A nanobody against an SRPBCC domain-containing protein

The target was an SRPBCC domain-containing protein from the Bacteroidota/Chlorobiota group, possibly a single domain of it. All structures were computed, and every verdict on binding came from a prediction about the interface, not from measurement.

Target: MKKSDPPIVIKTSFDIGTATLWKALTHLPEMKNWYFEMLEAFEARKGFKTSFKVNSEDRTFTHIWEVTEVVPGEKITYSWHFEEYPGSSTSTFEISGTDHQSELVLTVWVQEDFPPGIPEFKRESCIGGWEYFLHGNLKNYLSA

Starting nanobody: EVQLVESGGGLVQAGGSLRLSCVASGIIVSEHTLAWYRQPPGNERDWVATIVEDLLYYADSVKGRFTVSRDNAKNTLYLQMNSLEPEDTATYYCWDEKYDIWGQGTLVTVSS

Predicted complex (target, then binder):
């Protein structure tokens, strides 16, 4: 993935209200159910930093996040990079809707190029991962 | 078979306008993420604009001057280019994200 690439954009609709969706996106116990179970800390507050490890194949990915923007109930952005590799991106979650129906738009912008030749950093792999989380896990979590 | 065919390129003076078309077959443009790229002479292909359902995204260099849209009845993606500058001179390509399919391109030349 390169800084010159278009953003990754994933749009998902839910039959629950925006307040419920916001909590699912920002409340640590809920995030551990659909997102990353190994998350140790998260707060929707500008400047909040967290780190956690994910293993994929024979590689370790130490995720490093910093929350860079919060509009409570509507929008959260955090930066995303890894200790083991160069490259960085931002992930923005934007929600809209009513008290019984909501829409989520995820937008990912590459800020610094990721290394070529690492399968997990291919654009199609990232799109697939986000679809797994948002169209799969999050949708199932909020439907239960 | 999926095909994308661009048209509408040509020679235009700086400050002018052009509208490019990308006619699709084998896909339904309203159900796909589609993008415009451009390749300036002697340079790499640069992203220009993306449409995802009702969402529109633009490279900083074209914001406020270019508009992407589609006509579902004609299965066609458009790029409206206004306030053209010599730096906009390039071959413009239509791209489908799902199948990673490119059109043949249409040349836009902006004279000073």

Residues are numbered sequentially along each chain, not by an antibody scheme. In the starting design, framework residues Y37 and W47 lay against P6 in a target loop, with W47 also reaching P7 and W109. CDR2 covered the neighbouring strands: V52 met target V9, L55 met V105, Y57 met P7 and V9, and both E53 and D54 formed salt bridges with K11. From CDR3, E97 paired with R123 and rested against I127 on a target helix.

1. The first candidate changed T to S at position 50 in CDR2, where threonine grazed target P6. From what the model said, the edit likely enhanced binding. Serine, a methyl group smaller, made the same light contact, so the contacts did not explain the gain. S50 entered the parent sequence, the design on which further edits were made.

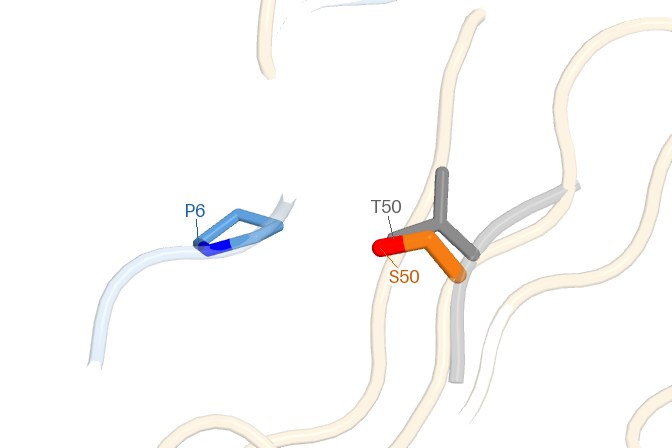
T to S at position 50 beside target P6, with the old side chain gray, the new one orange and the target's residues blue. Here and below, any dashes link polar atoms that lie close in one sampled model; some don't hold up in repeat predictions, and the text doesn't count them.

2. The edit W to E at position 95 replaced a CDR3 ring that brushed target P6 and R123. Carrying it, the nanobody was probably a weaker binder than the parent sequence. Glutamate found no lasting partner, and binder E97 lost target I127, although Y57 gained W109. The broad ring may have supported CDR3 in a way that a flexible acid could not. W95 stayed.

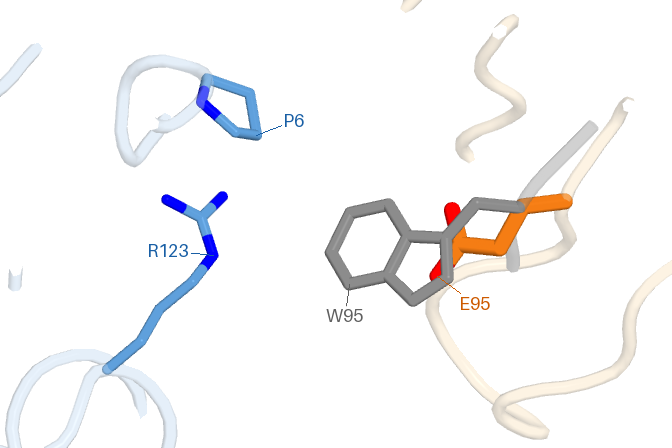
W to E at position 95, with target P6 and R123.

3. This candidate changed E to Y at position 97, the CDR3 residue that paired with target R123 and touched I127. The edit severely compromised predicted affinity, and the model could not place the nanobody reliably. Tyrosine is bulky and cannot form a salt bridge, so either lost charge or crowding could have been responsible. E97 was kept.

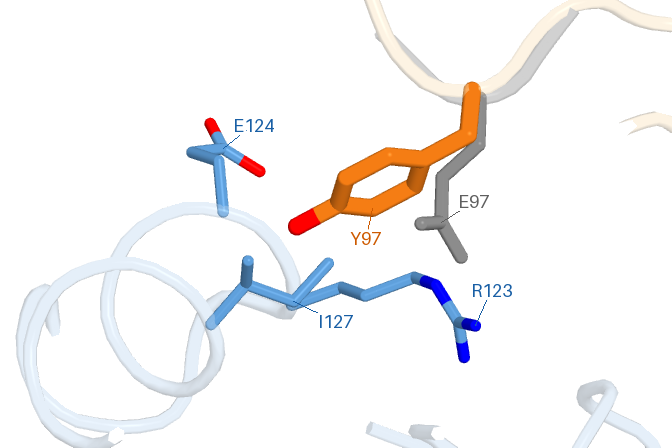
E to Y at position 97, laid onto the earlier design's pose, with target R123, E124 and I127.

4. Three edits came together: I to N at position 28, T to Y at position 33 and S to T at position 50. The first two sites, in CDR1, had no steady contact, while S50 grazed target P6. By the model's account, the combination likely enhanced binding. Y33 lay against target V9 and hydrogen-bonded to R123 and the P7 backbone; N28 made no contact, and T50 still grazed P6. Elsewhere, binder Y57 gained target T107 and W47 lost D5. This candidate could not apportion the credit, and all three edits were carried forward.

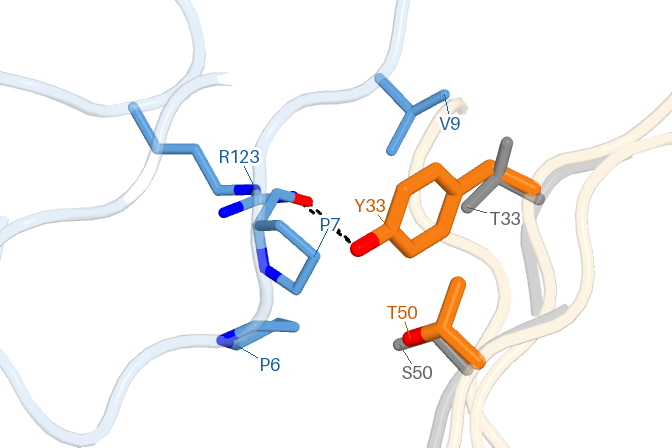
T to Y at position 33 and S to T at position 50, with target P6, P7, V9 and R123.

5. The edit Y to S at position 33 removed the ring that reached target P7, V9 and R123. With serine there, the nanobody was probably a far weaker binder than the parent sequence. S33 held no steady contact. The lost interactions may have contributed, but so might serine's lack of bulk for supporting its own loop. Y33 remained in the parent sequence.

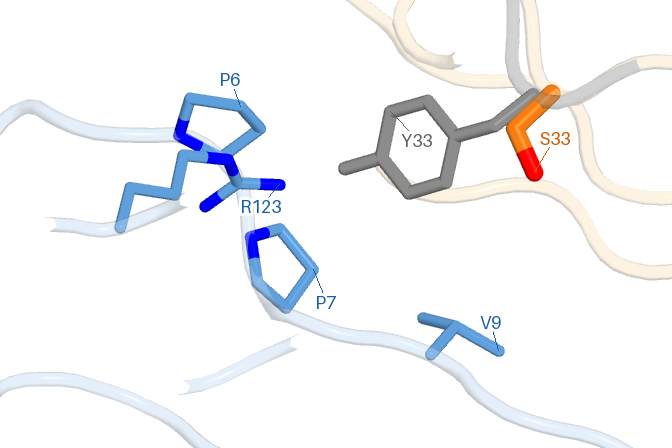
Y to S at position 33, with target P6, P7, V9 and R123.

6. This candidate changed N to I at position 28, where asparagine had no steady partner. The edit essentially spared predicted affinity. Isoleucine also stayed clear of the target, although binder W47 regained target D5. Position 28 therefore seemed to have added little to the earlier triple edit. The parent sequence kept N28.

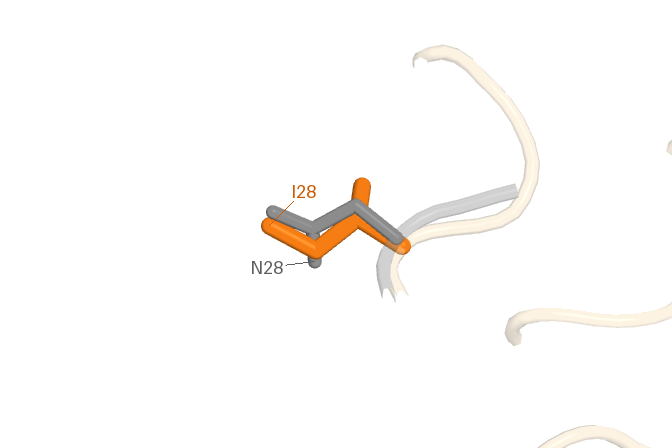
N to I at position 28, with no target residue near enough to be drawn.

7. The edit V to I at position 52 enlarged the CDR2 side chain resting on target V9. According to the model, it likely diminished binding. Isoleucine met the same residue and nothing more, which suggested a snug site with little use for an extra carbon. V52 was retained.

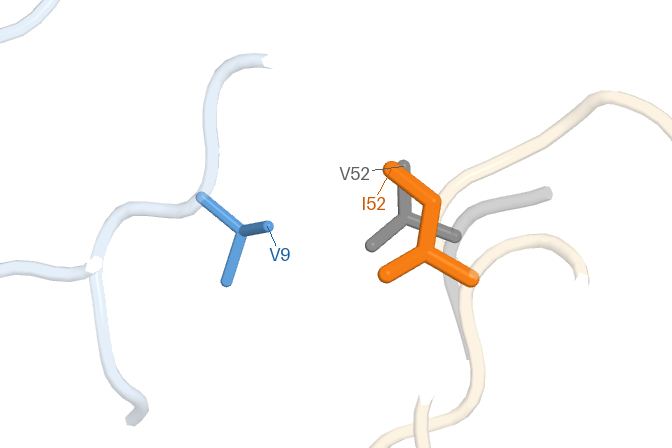
V to I at position 52, with target V9.

8. This candidate combined V to N at position 52, L to I at position 55 and W to Y at position 95. The old residues touched target V9, touched V105 and brushed P6 and R123, respectively. Carrying these edits, the nanobody was probably a far weaker binder than the parent sequence, and no dependable pose emerged. A polar amide would suit V9 poorly, and the other edits reshaped nonpolar surfaces, but none could be blamed alone. All three were dropped.

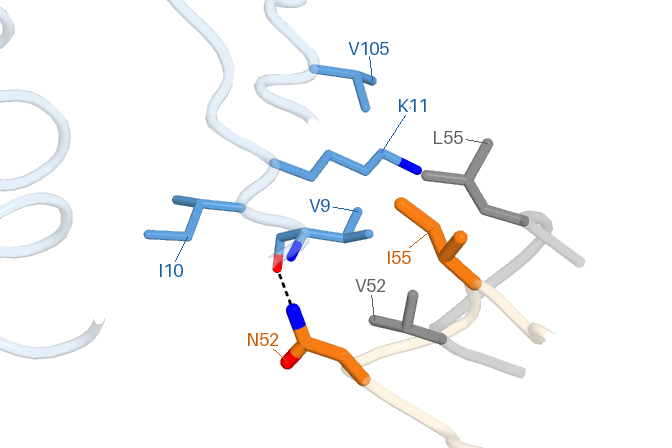
L to I at position 55 and V to N at position 52, with target V9, I10, K11 and V105.

9. The edit E to N at position 53 neutralized a CDR2 residue that lay against target K11 and formed a salt bridge with it. It sharply compromised predicted affinity. Asparagine still touched K11, but the salt bridge was gone, as was the hydrogen bond from binder Y33 to target R123. The lysine apparently needed an opposite charge here, even with binder D54 next door. E53 stayed.

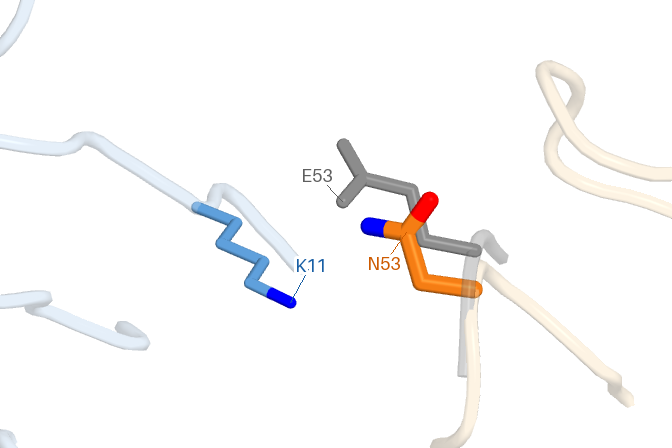
E to N at position 53, with target K11.

10. The edits here were E to Y at position 53, Y to F at position 57 and W to L at position 95. E53 had paired with target K11, Y57 had covered P7, V9, T107 and W109, and W95 had skimmed P6 and R123. From what the model said, the set likely diminished binding greatly, leaving the pose uncertain. Losing the acid at 53 was a plausible cause, given the previous candidate, but the missing hydroxyl at 57 and ring at 95 could not be judged separately. None was adopted.

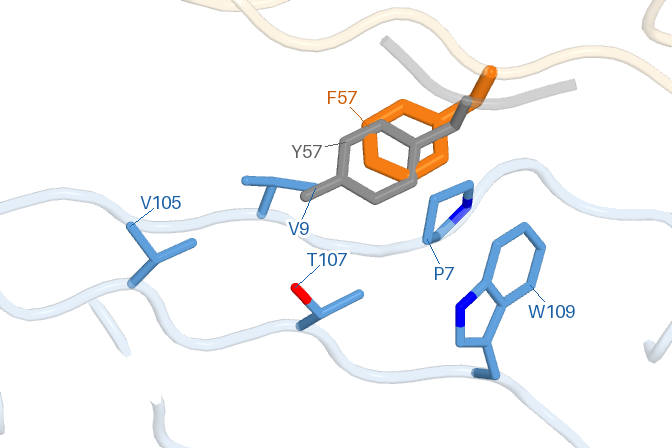
Y to F at position 57, with target P7, V9, V105, T107 and W109.

11. This candidate changed L to F at position 55, the CDR2 contact with target V105. With that edit, the nanobody was probably a much weaker binder than the parent sequence. The model settled on no convincing arrangement. Both side chains are hydrophobic, so the larger, rigid ring presumably fitted badly against the strand. L55 was kept.

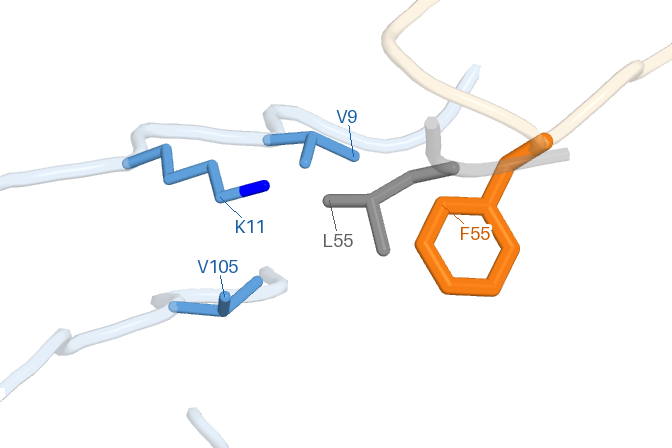
L to F at position 55, with target V9, K11 and V105.

12. The edit Y to L at position 57 replaced the CDR2 ring spanning target P7, V9, T107 and W109. It heavily compromised predicted affinity. Leucine held only P7 and W109. Binder Y33 gained target P6 but lost its hydrogen bond to R123, while W47 gained D5 and a backbone hydrogen bond with S4. These additions apparently could not replace a flat ring lying across the strands. Y57 stayed.

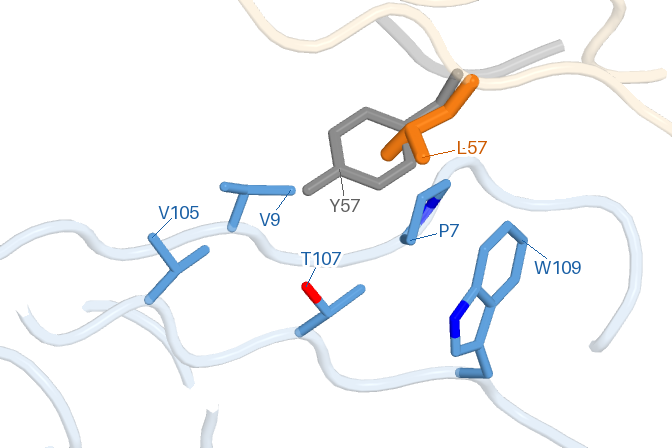
Y to L at position 57, with target P7, V9, V105, T107 and W109.

13. This candidate changed T to V at position 50, where threonine still grazed target P6. By the model's account, the edit likely enhanced binding. Valine, which has a methyl in place of the hydroxyl, touched P6 just as lightly. A nonpolar group might suit proline, but serine had also outdone threonine in another background, so neither polarity nor contacts gave a full explanation. V50 joined the parent sequence.

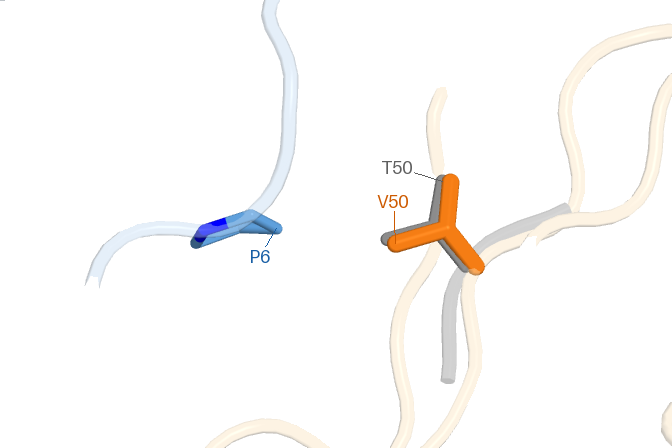
T to V at position 50, with target P6.

14. The edit W to Y at position 95 was made alone, with tryptophan now resting against target R123. Carrying it, the nanobody was probably a weaker binder than the parent sequence. Tyrosine made no steady contact. Binder Y37 lost target P6 and binder E53 came close to the like-charged target E103, although W47 gained a hydrogen bond to the S4 backbone. The smaller ring seemed unable to fill tryptophan's place beside the arginine, and W95 was retained.

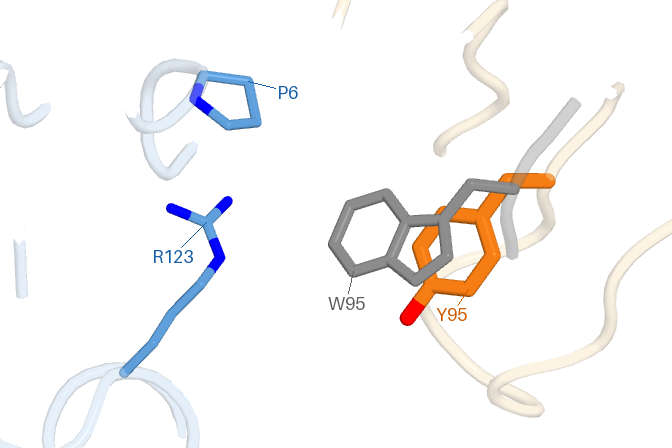
W to Y at position 95, with target P6 and R123.

15. This candidate changed Y to T at position 33, where tyrosine touched target V9 and hydrogen-bonded to R123 and the P7 backbone. The edit boosted predicted affinity. T33 had no steady contact, and binder Y57 lost target T107. However, binder Y37 now touched and hydrogen-bonded to target D5, and W47 formed a backbone-to-backbone hydrogen bond with S4. With V50 present, removing the ring may have let the target's loop settle against the framework. Serine had fared badly alongside T50, so either threonine's methyl or the residue at 50 could have made the difference. T33 was carried forward.

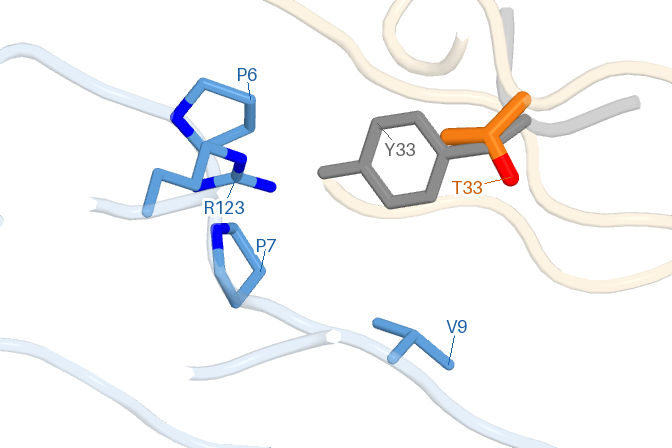
Y to T at position 33, with target P6, P7, V9 and R123.

16. The edit E to D at position 53 shortened the acid paired with target K11. From what the model said, it likely had no appreciable effect on binding. Aspartate preserved the salt bridge. Set beside the similarly sized asparagine, it suggested that charge mattered here more than length. The parent sequence kept E53.

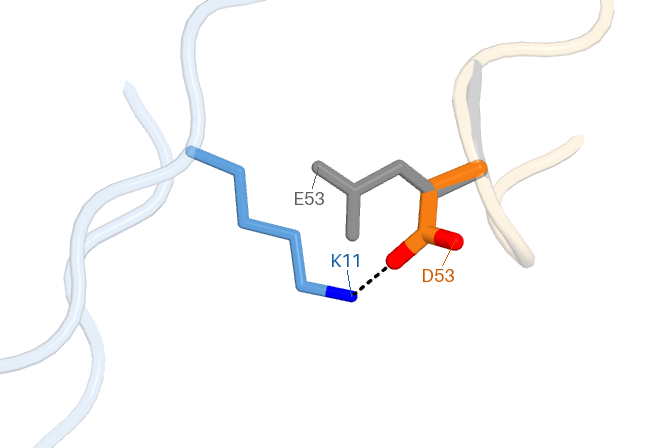
E to D at position 53, with target K11.

The best design was candidate 15: EVQLVESGGGLVQAGGSLRLSCVASGINVSEHTLAWYRQPPGNERDWVAVIVEDLLYYADSVKGRFTVSRDNAKNTLYLQMNSLEPEDTATYYCWDEKYDIWGQGTLVTVSS

It differed from the start only by I to N at position 28 and T to V at position 50, yet was predicted to bind far better, with a confidently modelled interface. In that model, binder V50 lay against both target P6 and P7.

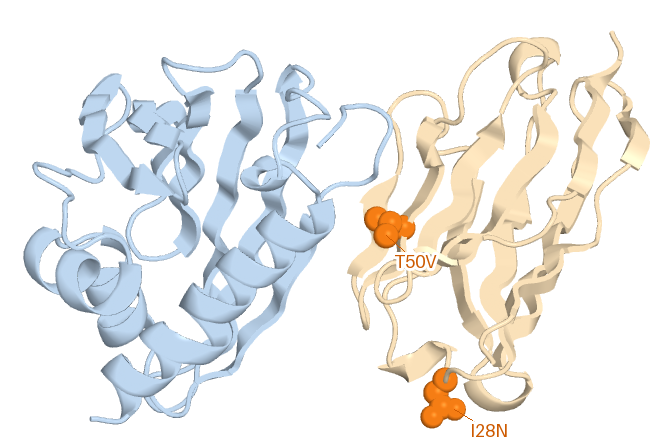
The final complex, with the target pale blue, the binder pale orange and the side chains that differ from the start as orange spheres.

Against this target, the predictions favored acids facing the two basic residues: glutamate or aspartate at binder position 53 for K11, and glutamate at 97 for R123, with tryptophan at 95 alongside. Between these they favored closely fitted nonpolar contacts, with V52 on target V9, L55 on V105 and the Y57 ring across P7, V9 and W109. Near the target's prolines, valine at 50 with threonine at 33 did best, while position 28 mattered little. Binder D54 also paired with K11, and framework residues Y37, D46 and W47 held the loop from S4 to P7, but these were never varied. The predictions disfavored removing the charge at 53 or 97, enlarging 52 or 55, shrinking 95, and placing leucine at 57 or serine at 33.